Designing a small binder for ribosome-binding factor A

A lone phenylalanine sits near the start of the last helix of ribosome-binding factor A from Alphaproteobacteria, our target. The site runs along that helix and extends over nearby strands and an earlier helix. Every structure and outcome here comes from computation, and none from experiment.

The target sequence is MAGANTSKPRAPTQRQLRVGEVLREALTDTFARAPIRDPLLAEAAITITEVRPSPNLKQARIFVMPLGGGAEGGAPILEALRRAAPYLRGEVARRVNLRHAPILEFELDHSFDEANHIDALLDQIAAQDEQA

The starting minibinder, 74 residues long, is SDLVRNPLLSRRERRLAFFEQLLAAALQLVEEPDAERLAAIRAEMRRDAEAIEIPPEFYERRLGRAVEIWRARQ

Backbone model:
Amino acid sequence: MAGANTSKPRAPTQRQLRVGEVLREALTDTFARAPIRDPLLAEAAITITEVRPSPNLKQARIFVMPLGGGAEGGAPILEALRRAAPYLRGEVARRVNLRHAPILEFELDHSFDEANHIDALLDQIAAQDEQA
Amino acid sequence: SDLVRNPLLSRRERRLAFFEQLLAAALQLVEEPDAERLAAIRAEMRRDAEAIEIPPEFYERRLGRAVEIWRARQ
Repeated sequence: MAGANTSKPRAPTQRQLRVGEVLREALTDTFARAPIRDPLLAEAAITITEVRPSPNLKQARIFVMPLGGGAEGGAPILEALRRAAPYLRGEVARRVNLRHAPILEFELDHSFDEANHIDALLDQIAAQDEQA
Repeated sequence: SDLVRNPLLSRRERRLAFFEQLLAAALQLVEEPDAERLAAIRAEMRRDAEAIEIPPEFYERRLGRAVEIWRARQ
């Protein structure tokens, strides 16, 4: 029996979008207000751009955009986030109305690829103008 | 932007819409920036970026670059 939810990815439900937003706000508040001992995290301007909880809410993918970094600039921040994940999970649990906070799995927000595409196009325009 | 501020879309979809609109705005500014157009673009970018928490430097840098390119053509 093949149902609509087999083998193919599905769009997130309205509930998943709401839970993701609640978690994103909780994490944003955590970085703004909770004591954070890791100096990279305490001083970094970290933006939580999206949270995608798993359907069973046991895990959540946390997309982050650290300021000022390229690919290598993001790696130390990701490592620090992963070290802090158990602490951050506890802070999130205090802020959300979920039976258990999900395990936090941090990754870079690949939307930077779109911004790099813009940079490349503008650089091409400038280069063509100089050769003309 | 209707897409960027649409709560029925995922934040990734809204961010992609944001960057598409940023590209369109940058290309407009390369061709003909004027103070009113730049101010209107920046205001819309700011409202959209706040809705999905994109820091201002991501759009300000690209808009500024576009104006510099136009300026160099003069």

The binder meets the target with its first and third helices and nearby loops. Each step mutates the running best, which is replaced only when a variant is predicted to do better. Mutations always refer to the binder.

How does L22M compare with the running best in predicted affinity? It matches it closely. Position 22, in the first helix, rests against the target's I118 as either leucine or methionine. The two are similar in size and both nonpolar, which probably explains the tolerance. The starting design stays.

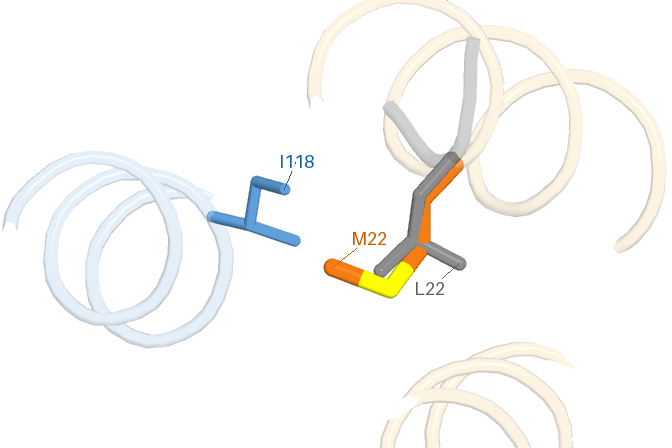
L22M beside the target's I118, with the old side chain in gray, the new one in orange and target residues in blue. Throughout, dashed lines are the polar contacts of just the one model drawn; only those that persist from model to model count as bonds in the text.

What happens to predicted affinity when A26I/V30Y is introduced? It falls. In the first helix, A26 only grazes the target's L122, and V30 grazes L122 and I125. I26 adds a faint touch on I118, while Y30 settles against I125. Larger side chains on a nonpolar surface look reasonable, and the contacts do not explain the loss. The pair is dropped.

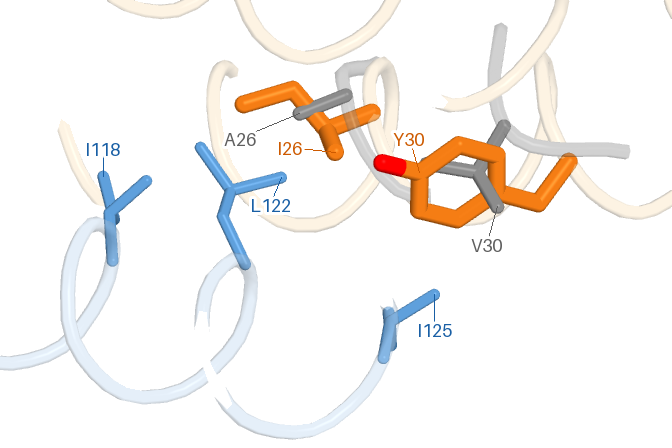
A26I/V30Y near the target's I118, L122 and I125, with the old binder laid onto the new pose.

Is L23S/E53F predicted to improve on the running best? Yes, it is an improvement. In the first helix, S23 keeps the contact that leucine had with the target's I118 but gives up L121. In a binder loop, E53 trades its salt bridge with the target's R24 for a phenylalanine lying against R24 and T49. An aromatic ring can cover both an arginine's flat end and a threonine's methyl group, a plausible source of the gain, though neither mutation is tested alone. Both are carried forward.

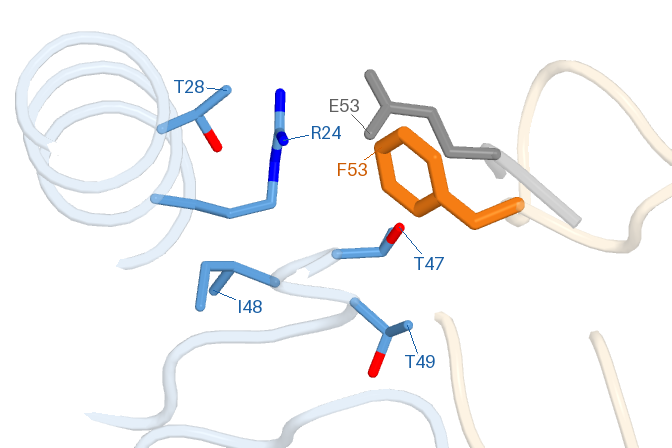
E53F among the target's R24, T28, T47, I48 and T49.

Is R11M/R62Q modelled as a better, worse or equivalent binder? A far worse one. R11, in the first helix, forms a salt bridge with the target's E21, although it also sits near the like-charged R24. M11 merely leans on E50. In the third helix, Q62 replaces the salt bridge from R62 to the target's D119 with a hydrogen bond. Removing positive charge opposite acidic residues is the likely cost, but the share of each mutation is unknown. Neither is kept.

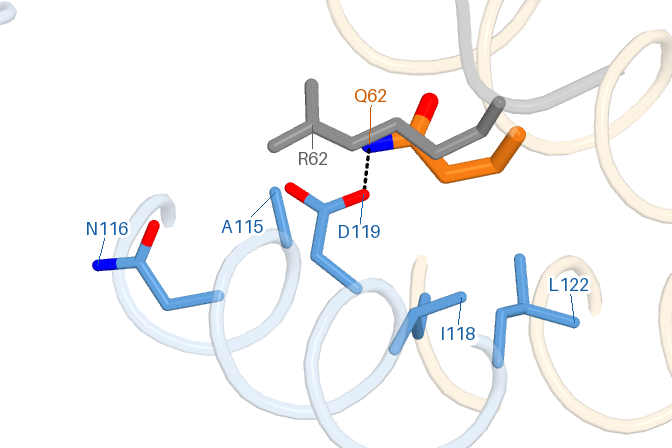
R62Q near the target's A115, I118, D119 and L122.

How does L9V/V30F affect the modelled bound state? It leaves it about as stable as before. Loop position 9 only brushes the target's L17 with either side chain. F30 makes firmer contact with I125 than valine does, yet the pair brings no net gain, so an extra contact need not mean a better design. The running best is unchanged.

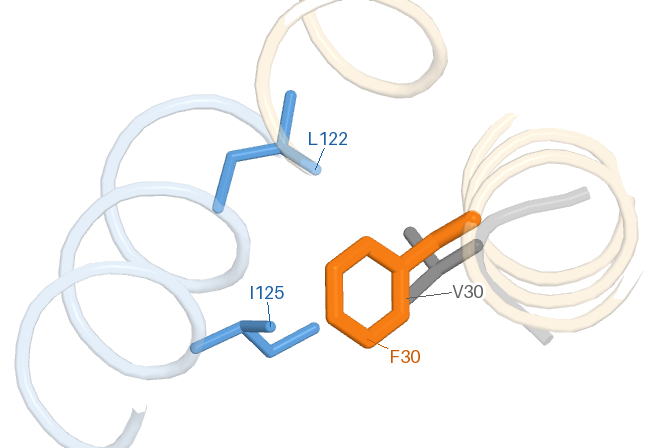
V30F beside the target's L122 and I125.

Is S10M/R15N neutral for predicted binding? No, it is detrimental. Loop residue S10 hardly reaches the target, and M10 finds no lasting contact. R15, in the first helix, forms salt bridges with the target's E50 and D109, hydrogen-bonds to S111 and lies against F112. The shorter, uncharged N15 holds only S111, and the binder's R11 also loses its bridge to E21. The lost charge pairs are a likely cause, and the mutations are discarded.

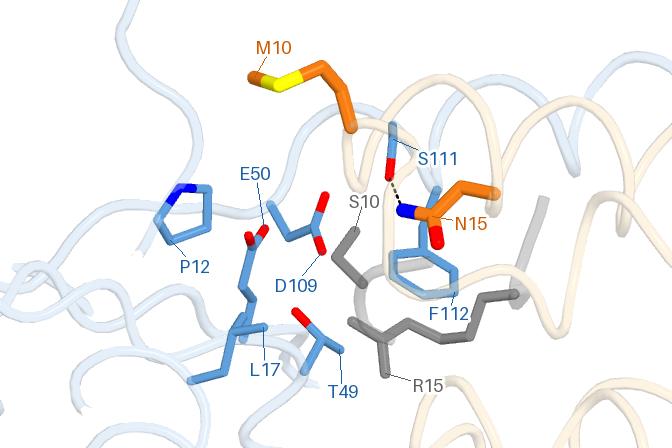
S10M/R15N with the target's L17, E50, D109, S111 and F112.

Where does F58M/R62K stand against the running best in predicted affinity? About level with it. Both positions are in the third helix. M58 covers the target's F112 and A115 as phenylalanine did, and K62 keeps the contacts with A115 and I118 along with the salt bridge to D119. Preserving a nonpolar side chain at 58 and a positive one at 62 seems to be enough. With no gain, F58 and R62 stay.

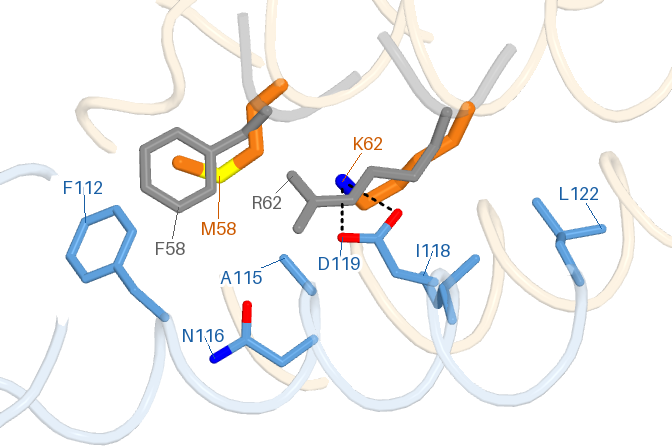
F58M/R62K near the target's F112, A115, I118 and D119.

What does F53E/R62P do to predicted affinity? It lowers it sharply. E53 restores the original salt bridge with the target's R24 but loses the contact with T49. P62 still touches I118 but has no bridge to D119. Proline also lacks the backbone hydrogen that a helix normally uses, so it may disturb the third helix. Either mutation could contribute, and both are dropped.

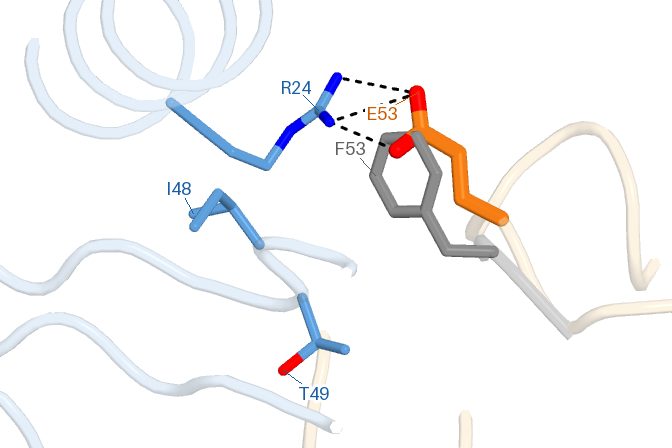
F53E beside the target's R24, I48 and T49.

Would R15Q/R65M be expected to improve on the running best? No, it is a large step backward. Before the change, the binder's R15 pairs with the target's E50 and D109, and R65, in the third helix, lies along L122 and pairs with D123. Afterwards the complex cannot be modelled with confidence, so the new contacts are unknown. Removing charge pairs from widely separated parts of the interface may leave too little to hold the binder in place. Both arginines stay.

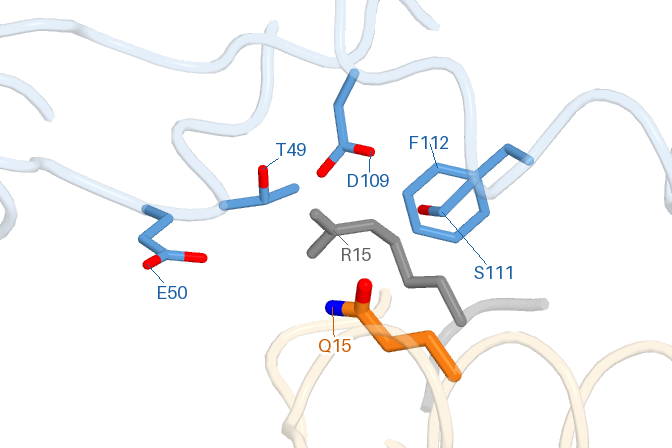
R15Q with the target's T49, E50, D109, S111 and F112, in an uncertain pose.

Does L8Y/R11H give a better, worse or equivalent predicted binder? A worse one. Loop residue L8 rests on the target's Q14, whereas Y8 makes no stable contact. H11, shorter than arginine and mostly uncharged, gives up the salt bridge with E21 and sits against E50. Both positions lose their original partners, so neither can take all the blame. The pair is set aside.

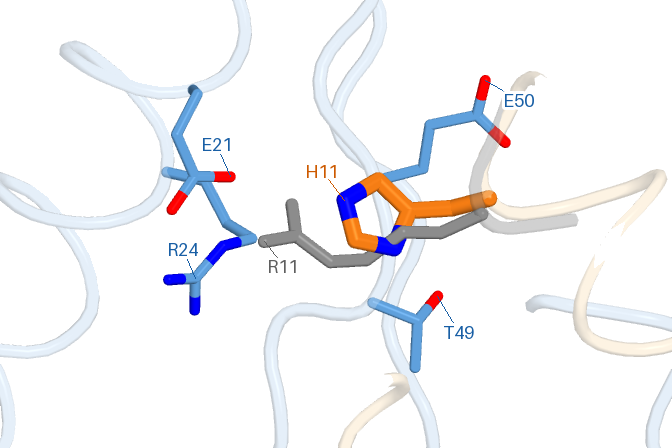
R11H among the target's E21, R24, T49 and E50.

What is the computed impact of R11Q on the bound state? It destabilises it. Like methionine and histidine before it, glutamine lies against the target's E50 and forms no salt bridge with E21. Because this mutation comes alone, it shows that position 11 matters in its own right. The attraction to E21 apparently outweighs any repulsion from the target's R24, and R11 is retained.

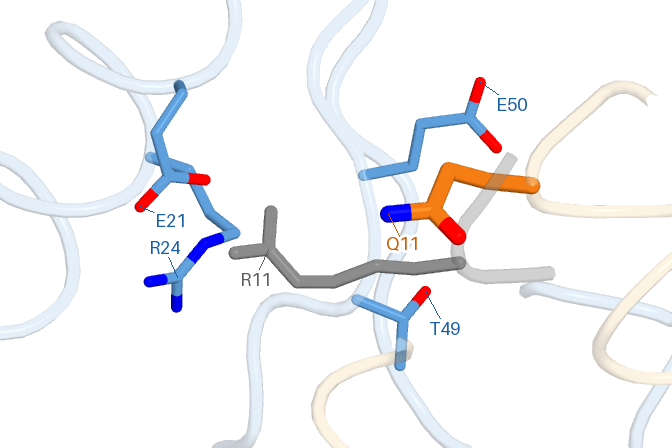
R11Q among the target's E21, R24, T49 and E50.

Is R12Y a neutral change as far as predicted binding goes? No, it is beneficial. In the first helix, R12 makes a backbone hydrogen bond to the target's E50, forms a salt bridge with D109 and touches S111. Y12 keeps the backbone bond and lays its side chain against D109 and S111, while the binder's R15 gains closer contact with S111. Since R15 already pairs with D109, a broad ring may serve better here than another positive charge. Y12 joins S23 and F53 in the running best.

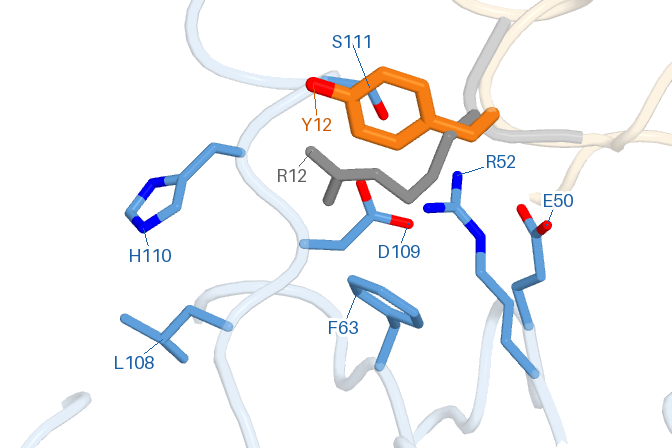
R12Y near the target's E50, R52, D109 and S111.

How does Y12R/I54T measure up to the running best in predicted affinity? It falls far short. The returning R12 does not recover its earlier contacts, and it holds none steadily where Y12 met the target's E50, D109 and S111. In the loop, T54 loses the light touch that isoleucine had on the target's F112. The drop fits a preference for tyrosine at 12, though the smaller, more polar T54 may add to it. Neither mutation is adopted.

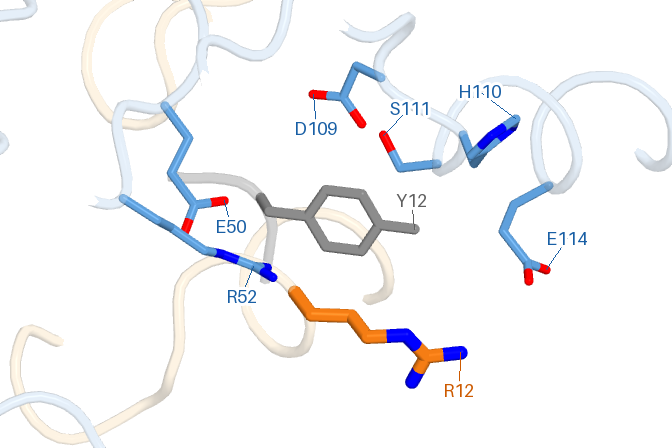
Y12R near the target's E50, R52, D109 and S111.

What becomes of predicted affinity with R11P/I69L? It drops steeply. P11 touches the target's L17 and E50 but cannot pair with E21, and the binder's R15 loses its close fit against S111 and F112. In the third helix, L69 keeps isoleucine's contacts with the target's L122 and A126 and adds I125. Proline is the stronger suspect, given the earlier losses at 11 and its poor fit in most helical positions, but I69L is not tested alone. Both are discarded.

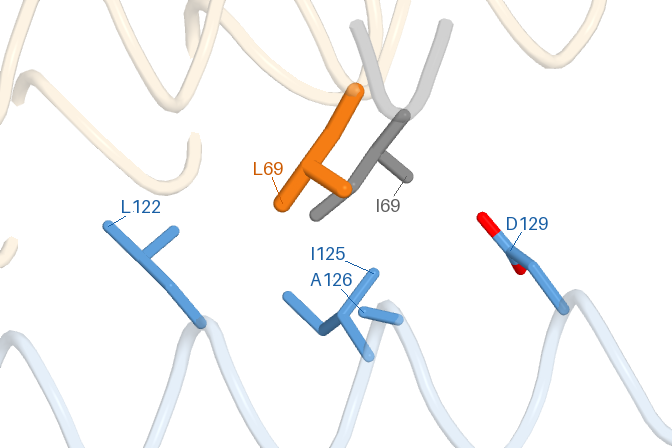
I69L beside the target's L122, I125, A126 and D129.

Is L16R predicted to be an improvement on the running best? No, it is a large step backward. L16, in the first helix, lies against the target's S111 and E114. R16 keeps S111 and forms a salt bridge with E114, but its neighbour R15 loses its bridge to the target's E50. The longer, charged side chain may unsettle the arrangement around R15, costing more than the new pair returns. L16 stays.

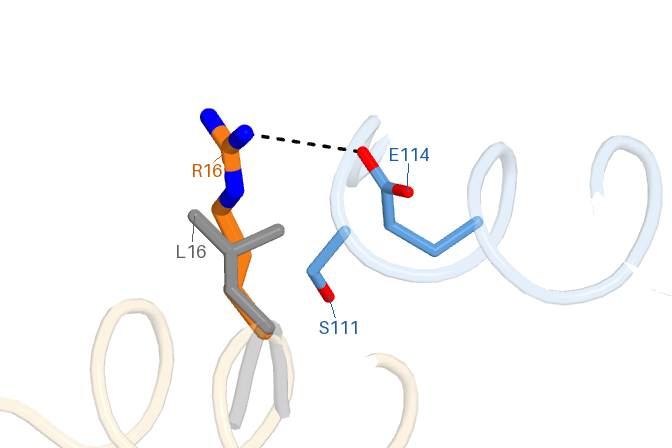
L16R beside the target's S111 and E114.

Is R73Q computed to be a better, worse or equivalent binder? An equivalent one. At the end of the third helix, Q73 still touches the target's D129 but gives up arginine's salt bridge with it. A charge pair at the edge of an interface is often exposed to water and worth little, which may be the case here. The running best keeps R73.

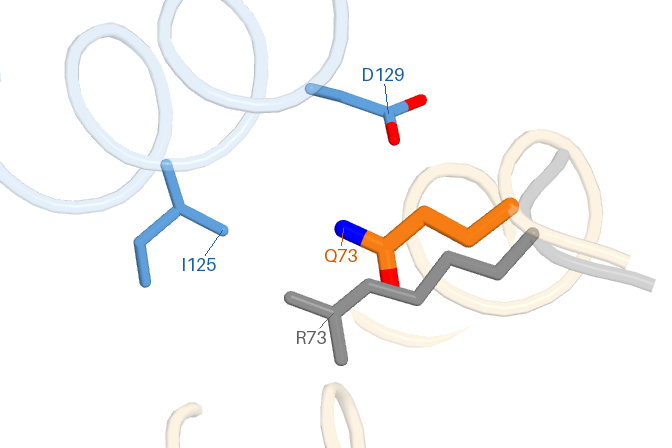
R73Q near the target's I125 and D129.

How does R62M/R73Y alter the modelled bound state? It destabilises it greatly. M62 touches the target's I118 and D119, and Y73 touches D129, but neither can form a salt bridge. The binder's R65 now pairs with D119, which does not rescue the design. Since glutamine shows that the charge at 73 is dispensable, the lost charge at 62 is the likelier cause, although the bulky tyrosine could contribute. The pair is dropped.

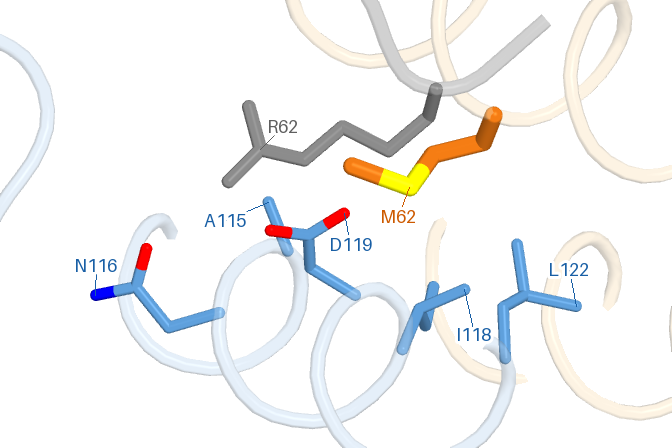
R62M near the target's A115, I118, D119 and L122.

The best design overall carries R12Y/L23S/E53F. It is predicted to bind far better than the start, and its interface is modelled with confidence.

Its sequence is SDLVRNPLLSRYERRLAFFEQLSAAALQLVEEPDAERLAAIRAEMRRDAEAIFIPPEFYERRLGRAVEIWRARQ

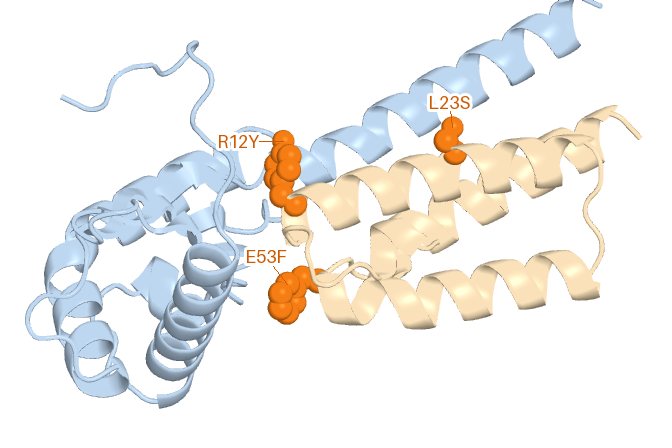
The whole final complex, with the target in pale blue, the binder in pale orange and the side chains that differ from the start as orange spheres.

The predictions favor a binder that places positive charges opposite particular acidic residues of the target. R11 pairs with the target's E21, R15 with E50 and D109, R62 with D119, and R65 with D123. The evidence is direct for position 11 and comes from paired mutations for the others. Lysine appears acceptable at 62, while the charge at 73 is optional.

Beside those charges, the predictions favor tyrosine at binder position 12, against the target's D109 and S111, and leucine at 16, against S111 and E114. Phenylalanine at 53, covering the target's R24, T47 and T49, is favored together with serine at 23. The binder's F19, L22, F58 and I69 provide nonpolar cover along the target's last helix from F112 to A126, and methionine is tolerated at 22 and 58.

The predictions argue against uncharged replacements at 11, 15 and 62, against arginine at 16, and probably against proline in the contacting helices. The variants with extra bulk at 26 or 30 gain nothing. A salt bridge is best judged by its surroundings, since both predicted improvements give one up for an aromatic side chain, and the mutation that creates one at 16 fares far worse.